# Reading a nanobody interface on an ArsR family regulator, one replacement at a time

The target is an ArsR family transcriptional regulator from Candidatus Kryptonia, and the sequence shown may be one domain of it.

Target sequence: MPKLKVSKVAKALSDETRCKIFELIARSKEISCKEITEKIGLRQPTISHHLKTLQESGLVNVRKEGQFHYFSVNKEVVENFANYLLKFTN

Starting nanobody, the first parent: QVQLVESGGGLVQAGGSLRLSCGASGTTISGYVMGWYRQASGKQRELVASITSYGRTRYADSVKGRFTISRDNAKNTVYLQMNSLKPEDTAVYYCKAFNVEDGEFVSYWGQGTQVTVSS

Structure prediction before any mutation:
Amino acid sequence: MPKLKVSKVAKALSDETRCKIFELIARSKEISCKEITEKIGLRQPTISHHLKTLQESGLVNVRKEGQFHYFSVNKEVVENFANYLLKFTN
Amino acid sequence: QVQLVESGGGLVQAGGSLRLSCGASGTTISGYVMGWYRQASGKQRELVASITSYGRTRYADSVKGRFTISRDNAKNTVYLQMNSLKPEDTAVYYCKAFNVEDGEFVSYWGQGTQVTVSS
Repeated sequence: MPKLKVSKVAKALSDETRCKIFELIARSKEISCKEITEKIGLRQPTISHHLKTLQESGLVNVRKEGQFHYFSVNKEVVENFANYLLKFTN
Repeated sequence: QVQLVESGGGLVQAGGSLRLSCGASGTTISGYVMGWYRQASGKQRELVASITSYGRTRYADSVKGRFTISRDNAKNTVYLQMNSLKPEDTAVYYCKAFNVEDGEFVSYWGQGTQVTVSS
């Protein structure tokens, strides 16, 4: 696994729409780009840009099946980010 | 380099107890978030318990009240006390040491120890 910067993960969650997309993916076992577009209600190029940002941060995984892309949460990255933040609490 | 070695796994009847140990070498664990994960056959690895350098603990809902994580920094060891074991606790248990170094996530994993709970 390539090493991930904490700042890149944090930046991926700095956009309110991108957080909503991430939450939708997290509530789903696996969800397609088409389904995300339909549920969020933005144009597909905007959704695709957000998904690329989430994927590059490591927060989501992508599975390609032909021309379809399916997204799911990367649990390890989420756990690592949460554990990092918790190090600063008593 | 950094090595984590789990021990204490085995076969135990339902309702029984086991204590897992994870000894670290190549670093001191005092600054690390330590955790236990488990992977049942055919399932994804899941967090069981974690403990920060300050002693703050977190548990999966399925093990709360039955499992206790602890650390002994002087012995460079982390423990998982597992009580009231159930067949669904059967899995390979892994120790993890986690930190952030130079702004990057760093994780070390043990090789795992098998826990089998018979009914």

Every structure and every outcome below was computed by a structure prediction model, and no experiment has checked any of it. Residues are numbered sequentially along each chain.

## R56K

Does the R56K design lose or gain affinity relative to the parent? R56 sits in the binder's CDR2, where its side chain hydrogen-bonds to the target's T89. Lysine keeps the positive charge but has a different, smaller head group.

Neither: the predicted affinity is about the same, and the parent stays as it is. K56 gives up the bond to T89 and only grazes the target's L86. The likely reading is that the T89 bond contributes little in this parent.

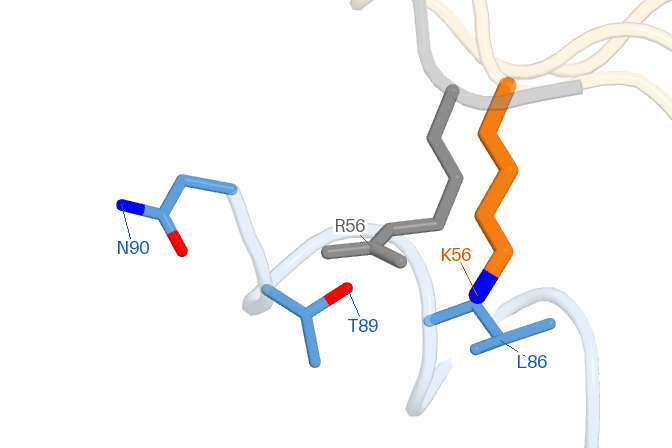
R56K in close-up, with the old side chain in gray, the new one in orange and the target's L86, T89 and N90 in blue. Here and below, any dashes link polar atoms that lie close in one sampled model; the text goes by what most predictions agree on, which may be fewer bonds.

## N99Y

Does the N99Y design retain, exceed or fall short of the parent's binding? N99 lies in the binder's CDR3 and hydrogen-bonds to the target's K87. Tyrosine is much larger and brings an aromatic ring.

It is predicted to retain it, so the parent is unchanged. Y99 finds no lasting contact on the target, and the bond to K87 is gone. That bond, too, seems to be worth little here.

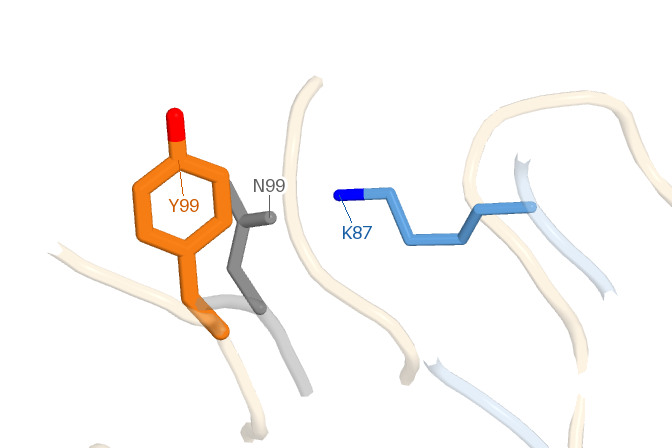
N99Y in close-up, with the target's K87.

## V33L

Does V33L do anything to binding at all? V33, in the binder's CDR1, rests against the target's N83 and K87. Leucine is also hydrophobic, and one carbon larger.

Not really: the prediction is neutral, and the parent carries on. The binder does settle differently, though. L33 lies against the target's E79, N80 and N83, while the binder's G31 (through its backbone), Y37 and S50 gain hydrogen bonds to N83, E76 and E79 in turn. In exchange, K96 loses its bond to N80 and F98 its contact with N83. The gains and losses probably offset each other.

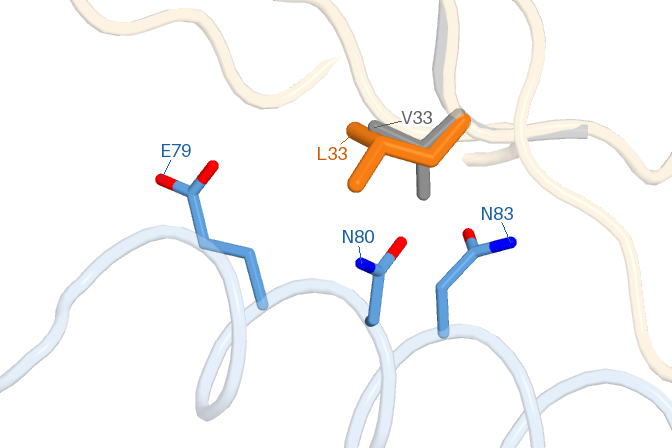
V33L in close-up, the old binder laid onto the new pose, with the target's E79, N80 and N83.

## Y54R

Is the Y54R design affinity-enhancing, affinity-reducing or neutral toward the target? Y54, in the binder's CDR2, hydrogen-bonds through its side chain to the backbone of the target's K87 and also lies against K87 and T89.

Affinity-enhancing, by prediction, and the design with R54 becomes the new parent. R54 keeps the bond to the backbone of K87 and now touches F88, while the neighboring R56 picks up contact with L86. Arginine's long side chain, rich in hydrogen-bonding groups, plausibly suits this stretch of the target.

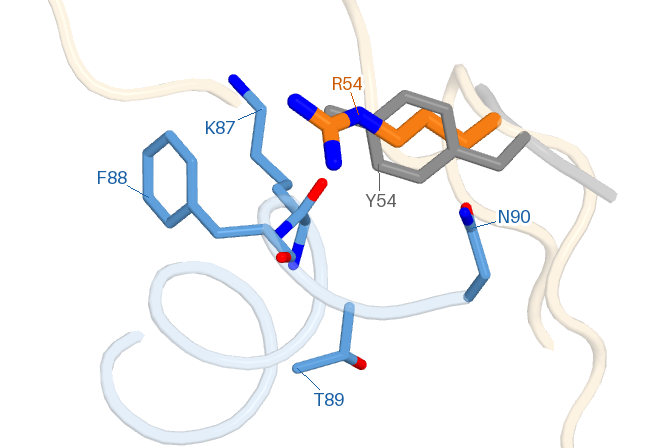
Y54R in close-up, with the target's K87, F88, T89 and N90.

## V33I

Does the binder bind the target better with V33I? In the new parent, V33 still rests against the target's N83 and K87. Isoleucine adds one carbon and stays hydrophobic.

No, the predicted binding is worse, and the parent keeps V33. I33 touches the same two target residues, but the binder's R56 loses both its contact with L86 and its hydrogen bond to T89. The extra bulk may be disturbing the neighboring loop, although the similarly sized leucine came out neutral in the earlier parent.

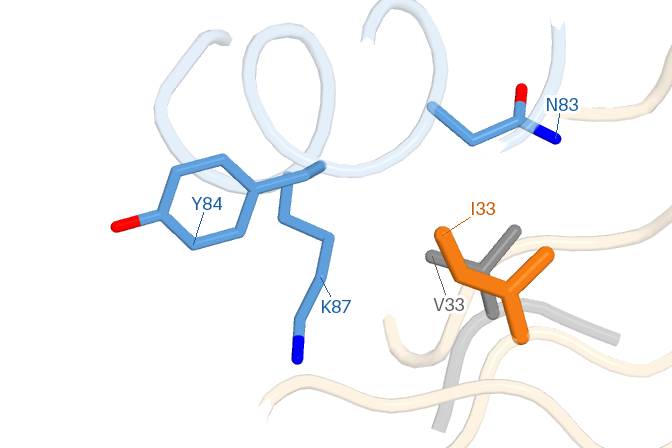
V33I in close-up, with the target's N83, Y84 and K87.

## N99Y, now alongside R54

What is the binding consequence of N99Y, now that the parent carries R54? As before, the binder's N99 hydrogen-bonds to the target's K87, and tyrosine would take its place.

Decline, according to the prediction, so N99 stays. Y99 again makes no lasting contact, and the bond to K87 is lost, while the binder's L47 gains contact with the target's E79. The contacts changed at position 99 are the same as in the first attempt, so they do not explain why the loss counts only now.

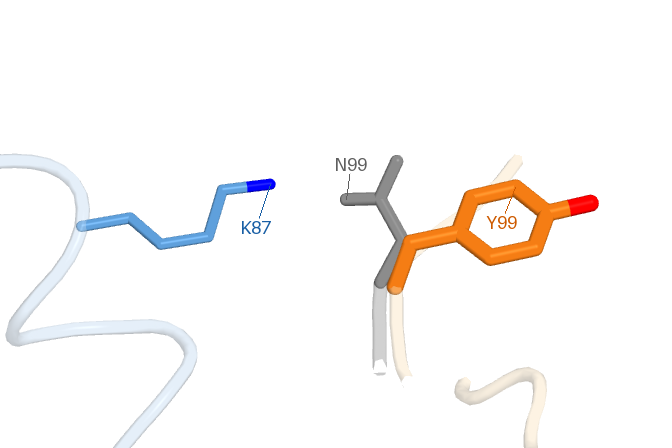
N99Y in close-up in the R54 parent, with the target's K87.

## F105K

Does the F105K design gain or lose affinity relative to the parent? F105, in the binder's CDR3, pairs backbone to backbone with the target's L4. Its ring is surrounded by L4, V6, V9, N80 and F81, a mostly greasy setting.

It loses affinity, and by a wide margin in the prediction; the parent stands. The model can no longer place this binder on the target with any certainty, so there are no new contacts to interpret. A charged lysine is probably a poor fit where the target offers mainly hydrophobic side chains.

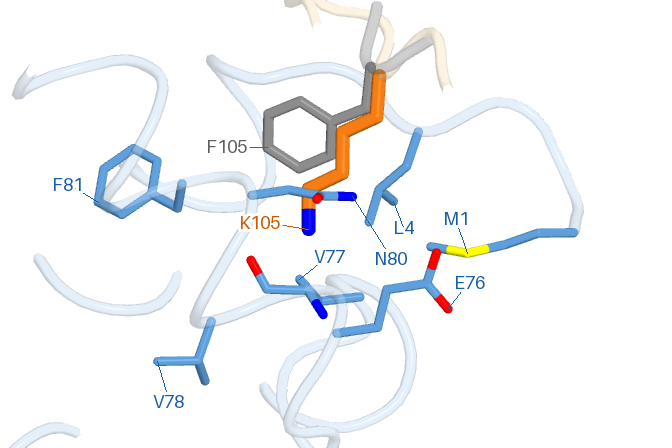
F105K in close-up, the variant laid onto the earlier design's pose, with the target's M1, L4, E76, V77, V78, N80 and F81.

## E104Y

Does the E104Y design exceed, match or fall short of the parent's binding? E104, in the binder's CDR3, lies along the target's K3, L4 and K5 and forms a salt bridge with K5.

It is predicted to exceed it, and the design with Y104 becomes the parent. Y104 covers the same three target residues without the salt bridge, and F105 gives up its side-chain contact with L4. An aromatic ring can lie well against the carbon chains of lysines, which may repay the lost charge pair.

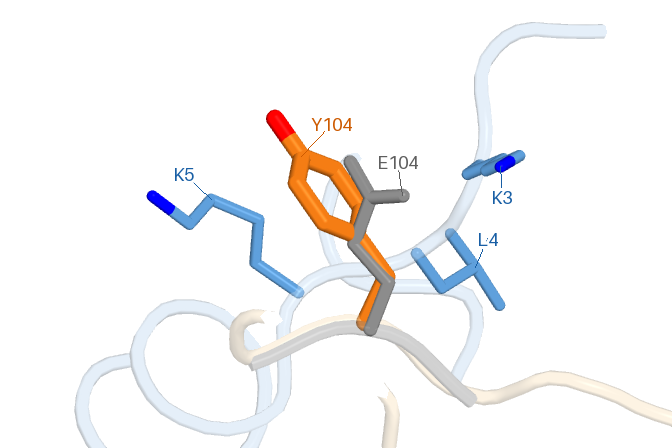
E104Y in close-up, with the target's K3, L4 and K5.

## R54E + R56A + F98Y

Do these three replacements together do anything to binding? In the parent, R54 hydrogen-bonds to the backbone of the target's K87. R56 reaches L86, T89 and the backbone of N90. F98, in CDR3, nestles against N80, N83 and Y84.

Yes, they weaken it severely in the prediction, and the parent is kept. E54 merely brushes K87 and N90, and A56 makes no lasting contact. Y98 keeps all of F98's contacts and adds a hydrogen bond to the backbone of N80, while F105 regains L4. The visible losses are thus in CDR2, where two positive charges have gone, but the trio was tested together and the blame cannot be divided.

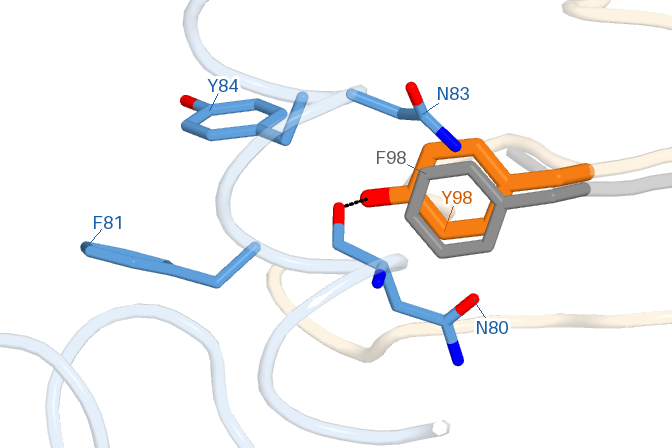
F98Y in close-up, with the target's N80, F81, N83 and Y84.

## G31Y + V33F + K96R

How should this triple design be classed: affinity-enhancing, affinity-reducing or neutral? In the parent, G31 makes a backbone hydrogen bond to the target's K87, and V33 rests on N83 and K87. K96, in CDR3, forms a salt bridge with E76 and a hydrogen bond to N80.

Strongly affinity-reducing, the model predicts, and the parent remains. Y31 scarcely meets K87, F33 touches only N83, and R96 reproduces both of K96's contacts. Elsewhere, Y37 loses its bond to E79, R56 its contact with L86 and F98 its contact with N83, though F105 regains L4. Added bulk in CDR1 may be unseating neighbors, but the three changes cannot be separated.

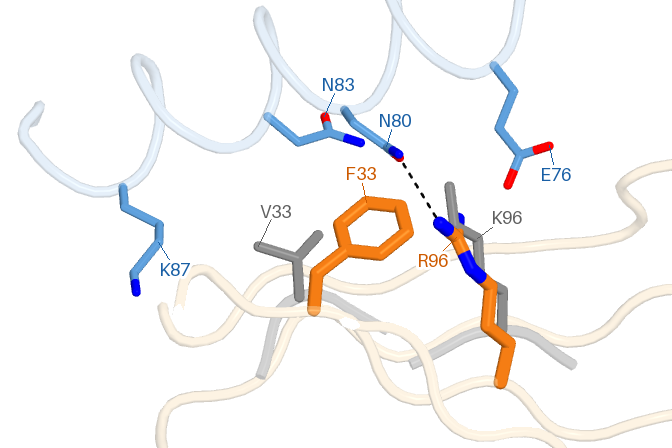
K96R and V33F in close-up, with the target's E76, N80, N83 and K87.

## V33N

Does the binder bind the target better with V33N? V33 still rests against the target's N83 and K87. Asparagine is similar in size, but polar.

No, the prediction is far worse, and V33 is retained. N33 hydrogen-bonds to the backbone of N83, and F105 regains L4, yet neither makes up for the change. A polar group probably sits badly where valine's hydrophobic surface had been.

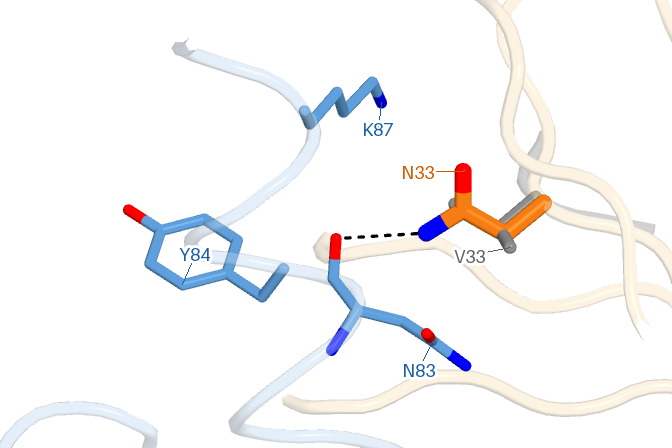
V33N in close-up, with the target's N83, Y84 and K87.

## S50K

What is the binding consequence of S50K? S50, in the binder's CDR2, comes only just within reach of the target's N83.

Decline, again by prediction, so the parent keeps S50. K50 gains a hydrogen bond to N83, R56 reaches N90 and F105 regains L4. Against that, V33 loses N83, R54 its bond to the backbone of K87, and K96 its salt bridge with E76. A long side chain at this position may cost its neighbors more than it earns.

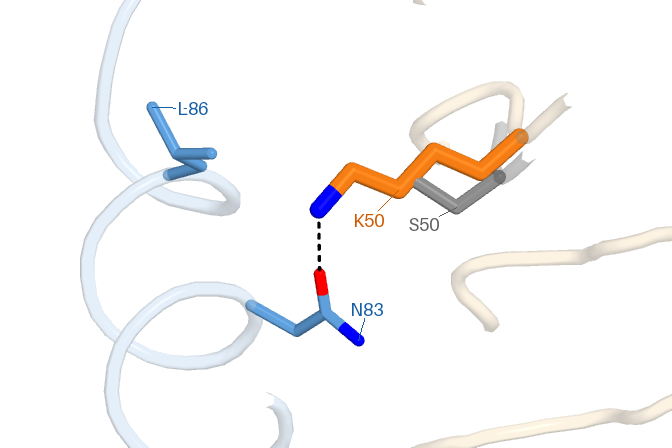
S50K in close-up, with the target's N83 and L86.

## S50R + G103R + S107L

Does this triple design gain or lose affinity relative to the parent? S50 has only a glancing contact with the target's N83. G103, in CDR3, pairs backbone to backbone with V6, and S107, also in CDR3, skims E76 and N80.

It loses affinity in the prediction, and the parent is not replaced. R50 forms salt bridges with E76 and E79, R103 keeps the backbone pairing with V6, and L107 lies against M1. The whole binder shifts, however. Y37 trades E79 for E76, G31 and S53 form backbone hydrogen bonds to N83, V33 leaves K87, and R54 loses its bond to the backbone of K87. New charge pairs evidently need not pay for a moved binder, but no single replacement can be held responsible.

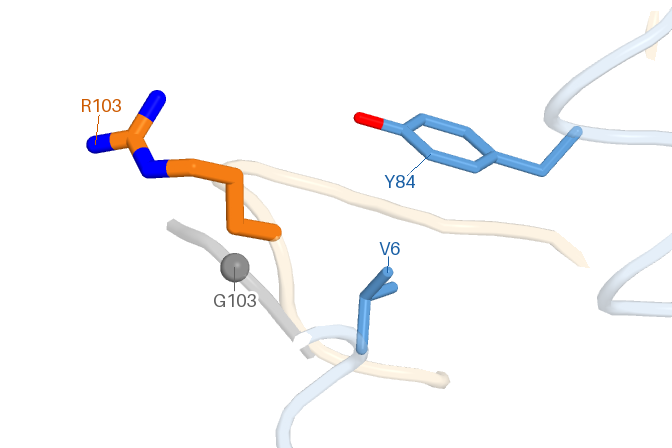
G103R in close-up, with the target's V6 and Y84.

## T52F

Does the T52F design retain, exceed or fall short of the parent's binding? T52, in the binder's CDR2, has only light contact with the target's L86.

It exceeds it, on the model's reckoning, and the design with F52 is the new parent. F52 spreads over N83, L86 and K87, and R54 now touches N90. Some contacts go: V33 with N83, R54 with the backbone of K87, and R56 with L86. The large aromatic surface probably covers more of the target than the threonine could.

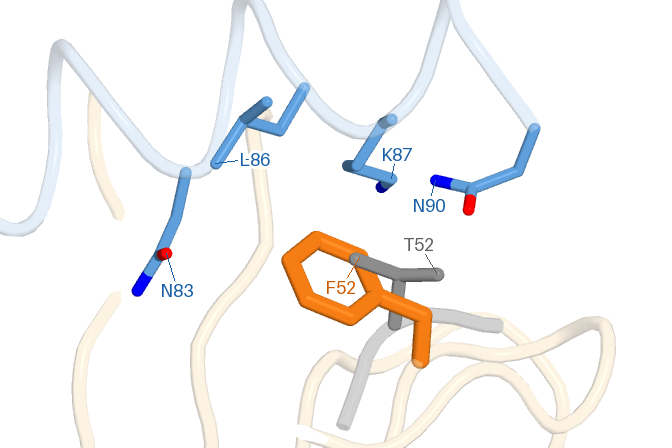
T52F in close-up, with the target's N83, L86, K87 and N90.

## S53T + R56N + N99D

Do these three replacements do anything to binding? In the parent, S53 has no lasting contact with the target. R56 hydrogen-bonds to T89 and lies against N90, and N99 hydrogen-bonds to K87.

Yes, they are predicted to strengthen it, and the triple design becomes the parent. T53 hydrogen-bonds to the backbone of K87. N56 pairs with N90 through both backbone and side chain, and D99 forms a salt bridge with K87. F52 also reaches N90, while R54 bonds to the backbone of F88 and touches T89. Opposite charges make D99 a sensible partner for K87, but the gain belongs to the set.

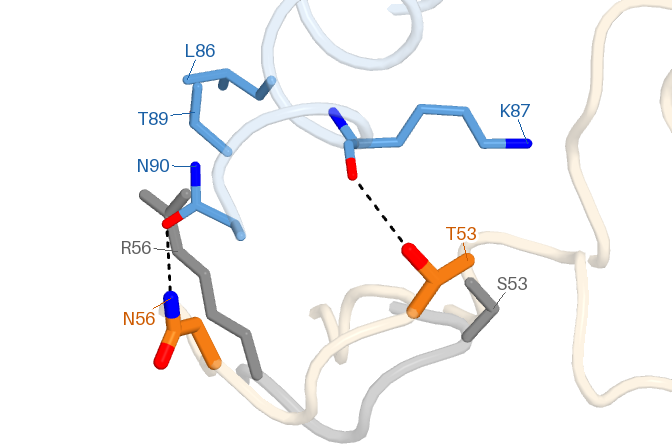
R56N and S53T in close-up, with the target's L86, K87, T89 and N90.

## F98T

Is the F98T design affinity-enhancing, affinity-reducing or neutral? F98 still fills the space beside the target's N80, N83 and Y84.

Affinity-reducing, the model predicts, so F98 stays. T98 has only slight contact with N80, and the binder shifts. Y37 swaps E79 for E76, T53 makes a backbone hydrogen bond to N83, and F52 moves from L86 and K87 toward E79. Threonine is probably too small to replace the ring's contact surface.

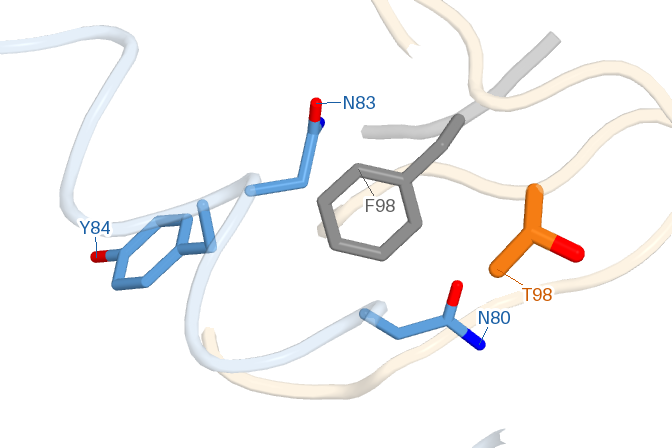
F98T in close-up, with the target's N80, N83 and Y84.

## K96Y

Does the binder bind the target better with K96Y? In this parent, K96 hydrogen-bonds to the target's N80.

No, worse in the prediction, and K96 is kept. Y96 preserves the bond to N80, while T53 loses its bond to the backbone of K87. Losing a positive charge near the acidic E76 may matter, but the contacts only partly account for the result.

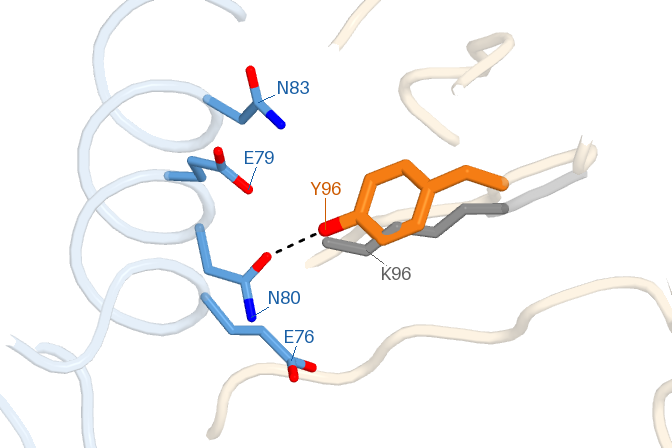
K96Y in close-up, with the target's E76, E79, N80 and N83.

## F52T + N56S + Y104E

What is the binding consequence of this last triple? F52 covers the target's N83, L86, K87 and N90, N56 pairs with N90 through backbone and side chain, and Y104 lies along K3, L4 and K5.

Decline, and a steep one in the prediction; the parent stands. T52 retains only a light touch on L86, and S56 only one hydrogen bond to N90. E104 regains the salt bridge with K5 and still covers K3 and L4. T53 and R54 also lose their bonds to the backbones of K87 and F88, and R54 its contact with T89. Losing aromatic surface probably hurts, though the shares of the three cannot be told apart.

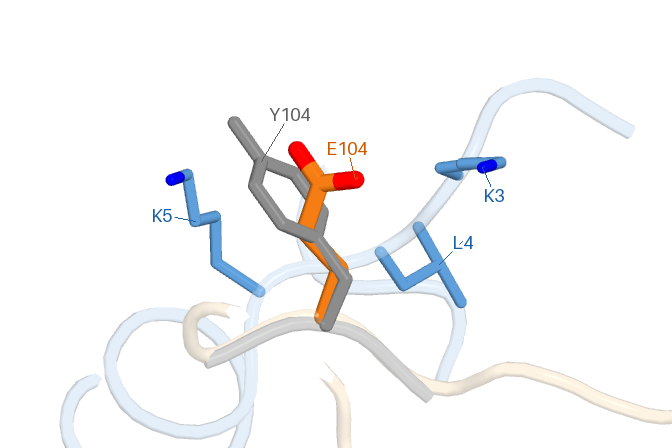
Y104E in close-up, with the target's K3, L4 and K5.

## The design that remains

The best design overall is therefore the parent that came from S53T + R56N + N99D, which also carries Y54R, E104Y and T52F. It is predicted to bind far better than the starting nanobody.

Final nanobody: QVQLVESGGGLVQAGGSLRLSCGASGTTISGYVMGWYRQASGKQRELVASIFTRGNTRYADSVKGRFTISRDNAKNTVYLQMNSLKPEDTAVYYCKAFDVEDGYFVSYWGQGTQVTVSS

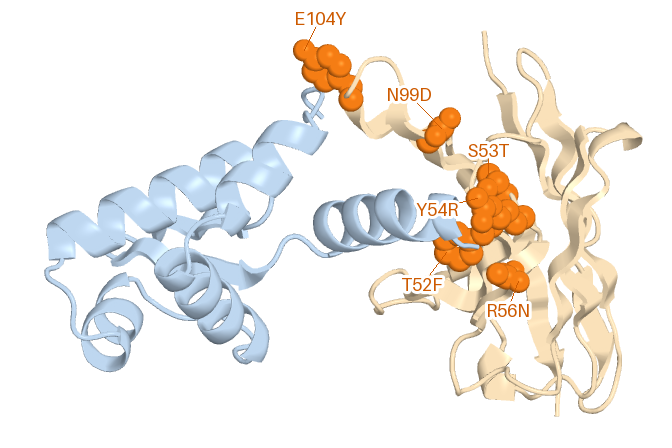
The whole final complex, with the target in pale blue, the binder in pale orange and the side chains that differ from the start as orange spheres.

## What this target wants from a binder

The predictions favor a binder that sets aromatic side chains at both ends of the interface and polar ones between and around them. In CDR3, F105 sits among the target's L4, V6, V9, N80 and F81; lysine there is heavily penalized. F98 needs bulk beside N80, N83 and Y84, since threonine falls short. Tyrosine at 98 was tried only within a losing trio, so it remains open. Tyrosine at 104 is favored over glutamate along K3, L4 and K5, even without a salt bridge.

In CDR2, phenylalanine at 52 is favored for covering N83, L86 and K87, and arginine at 54 improves on tyrosine. Threonine at 53, asparagine at 56 and aspartate at 99 helped as a set, reaching K87 and N90, so their separate worth is unknown. Tyrosine at 99 was neutral at first and harmful later.

Position 33 favors valine: leucine was neutral in the first parent, isoleucine was worse and asparagine much worse. Position 50 seems best left small, as lysine lowered predicted binding and arginine appeared only in a losing trio. At 96, lysine is favored over tyrosine, and arginine is unresolved.

What to avoid, then, is charge in the greasy pocket around F105, polarity at 33, and the loss of ring surface at 98. A new hydrogen bond or salt bridge is no guarantee either: several designs gained one and were still predicted to bind less well, often as neighboring contacts slipped away.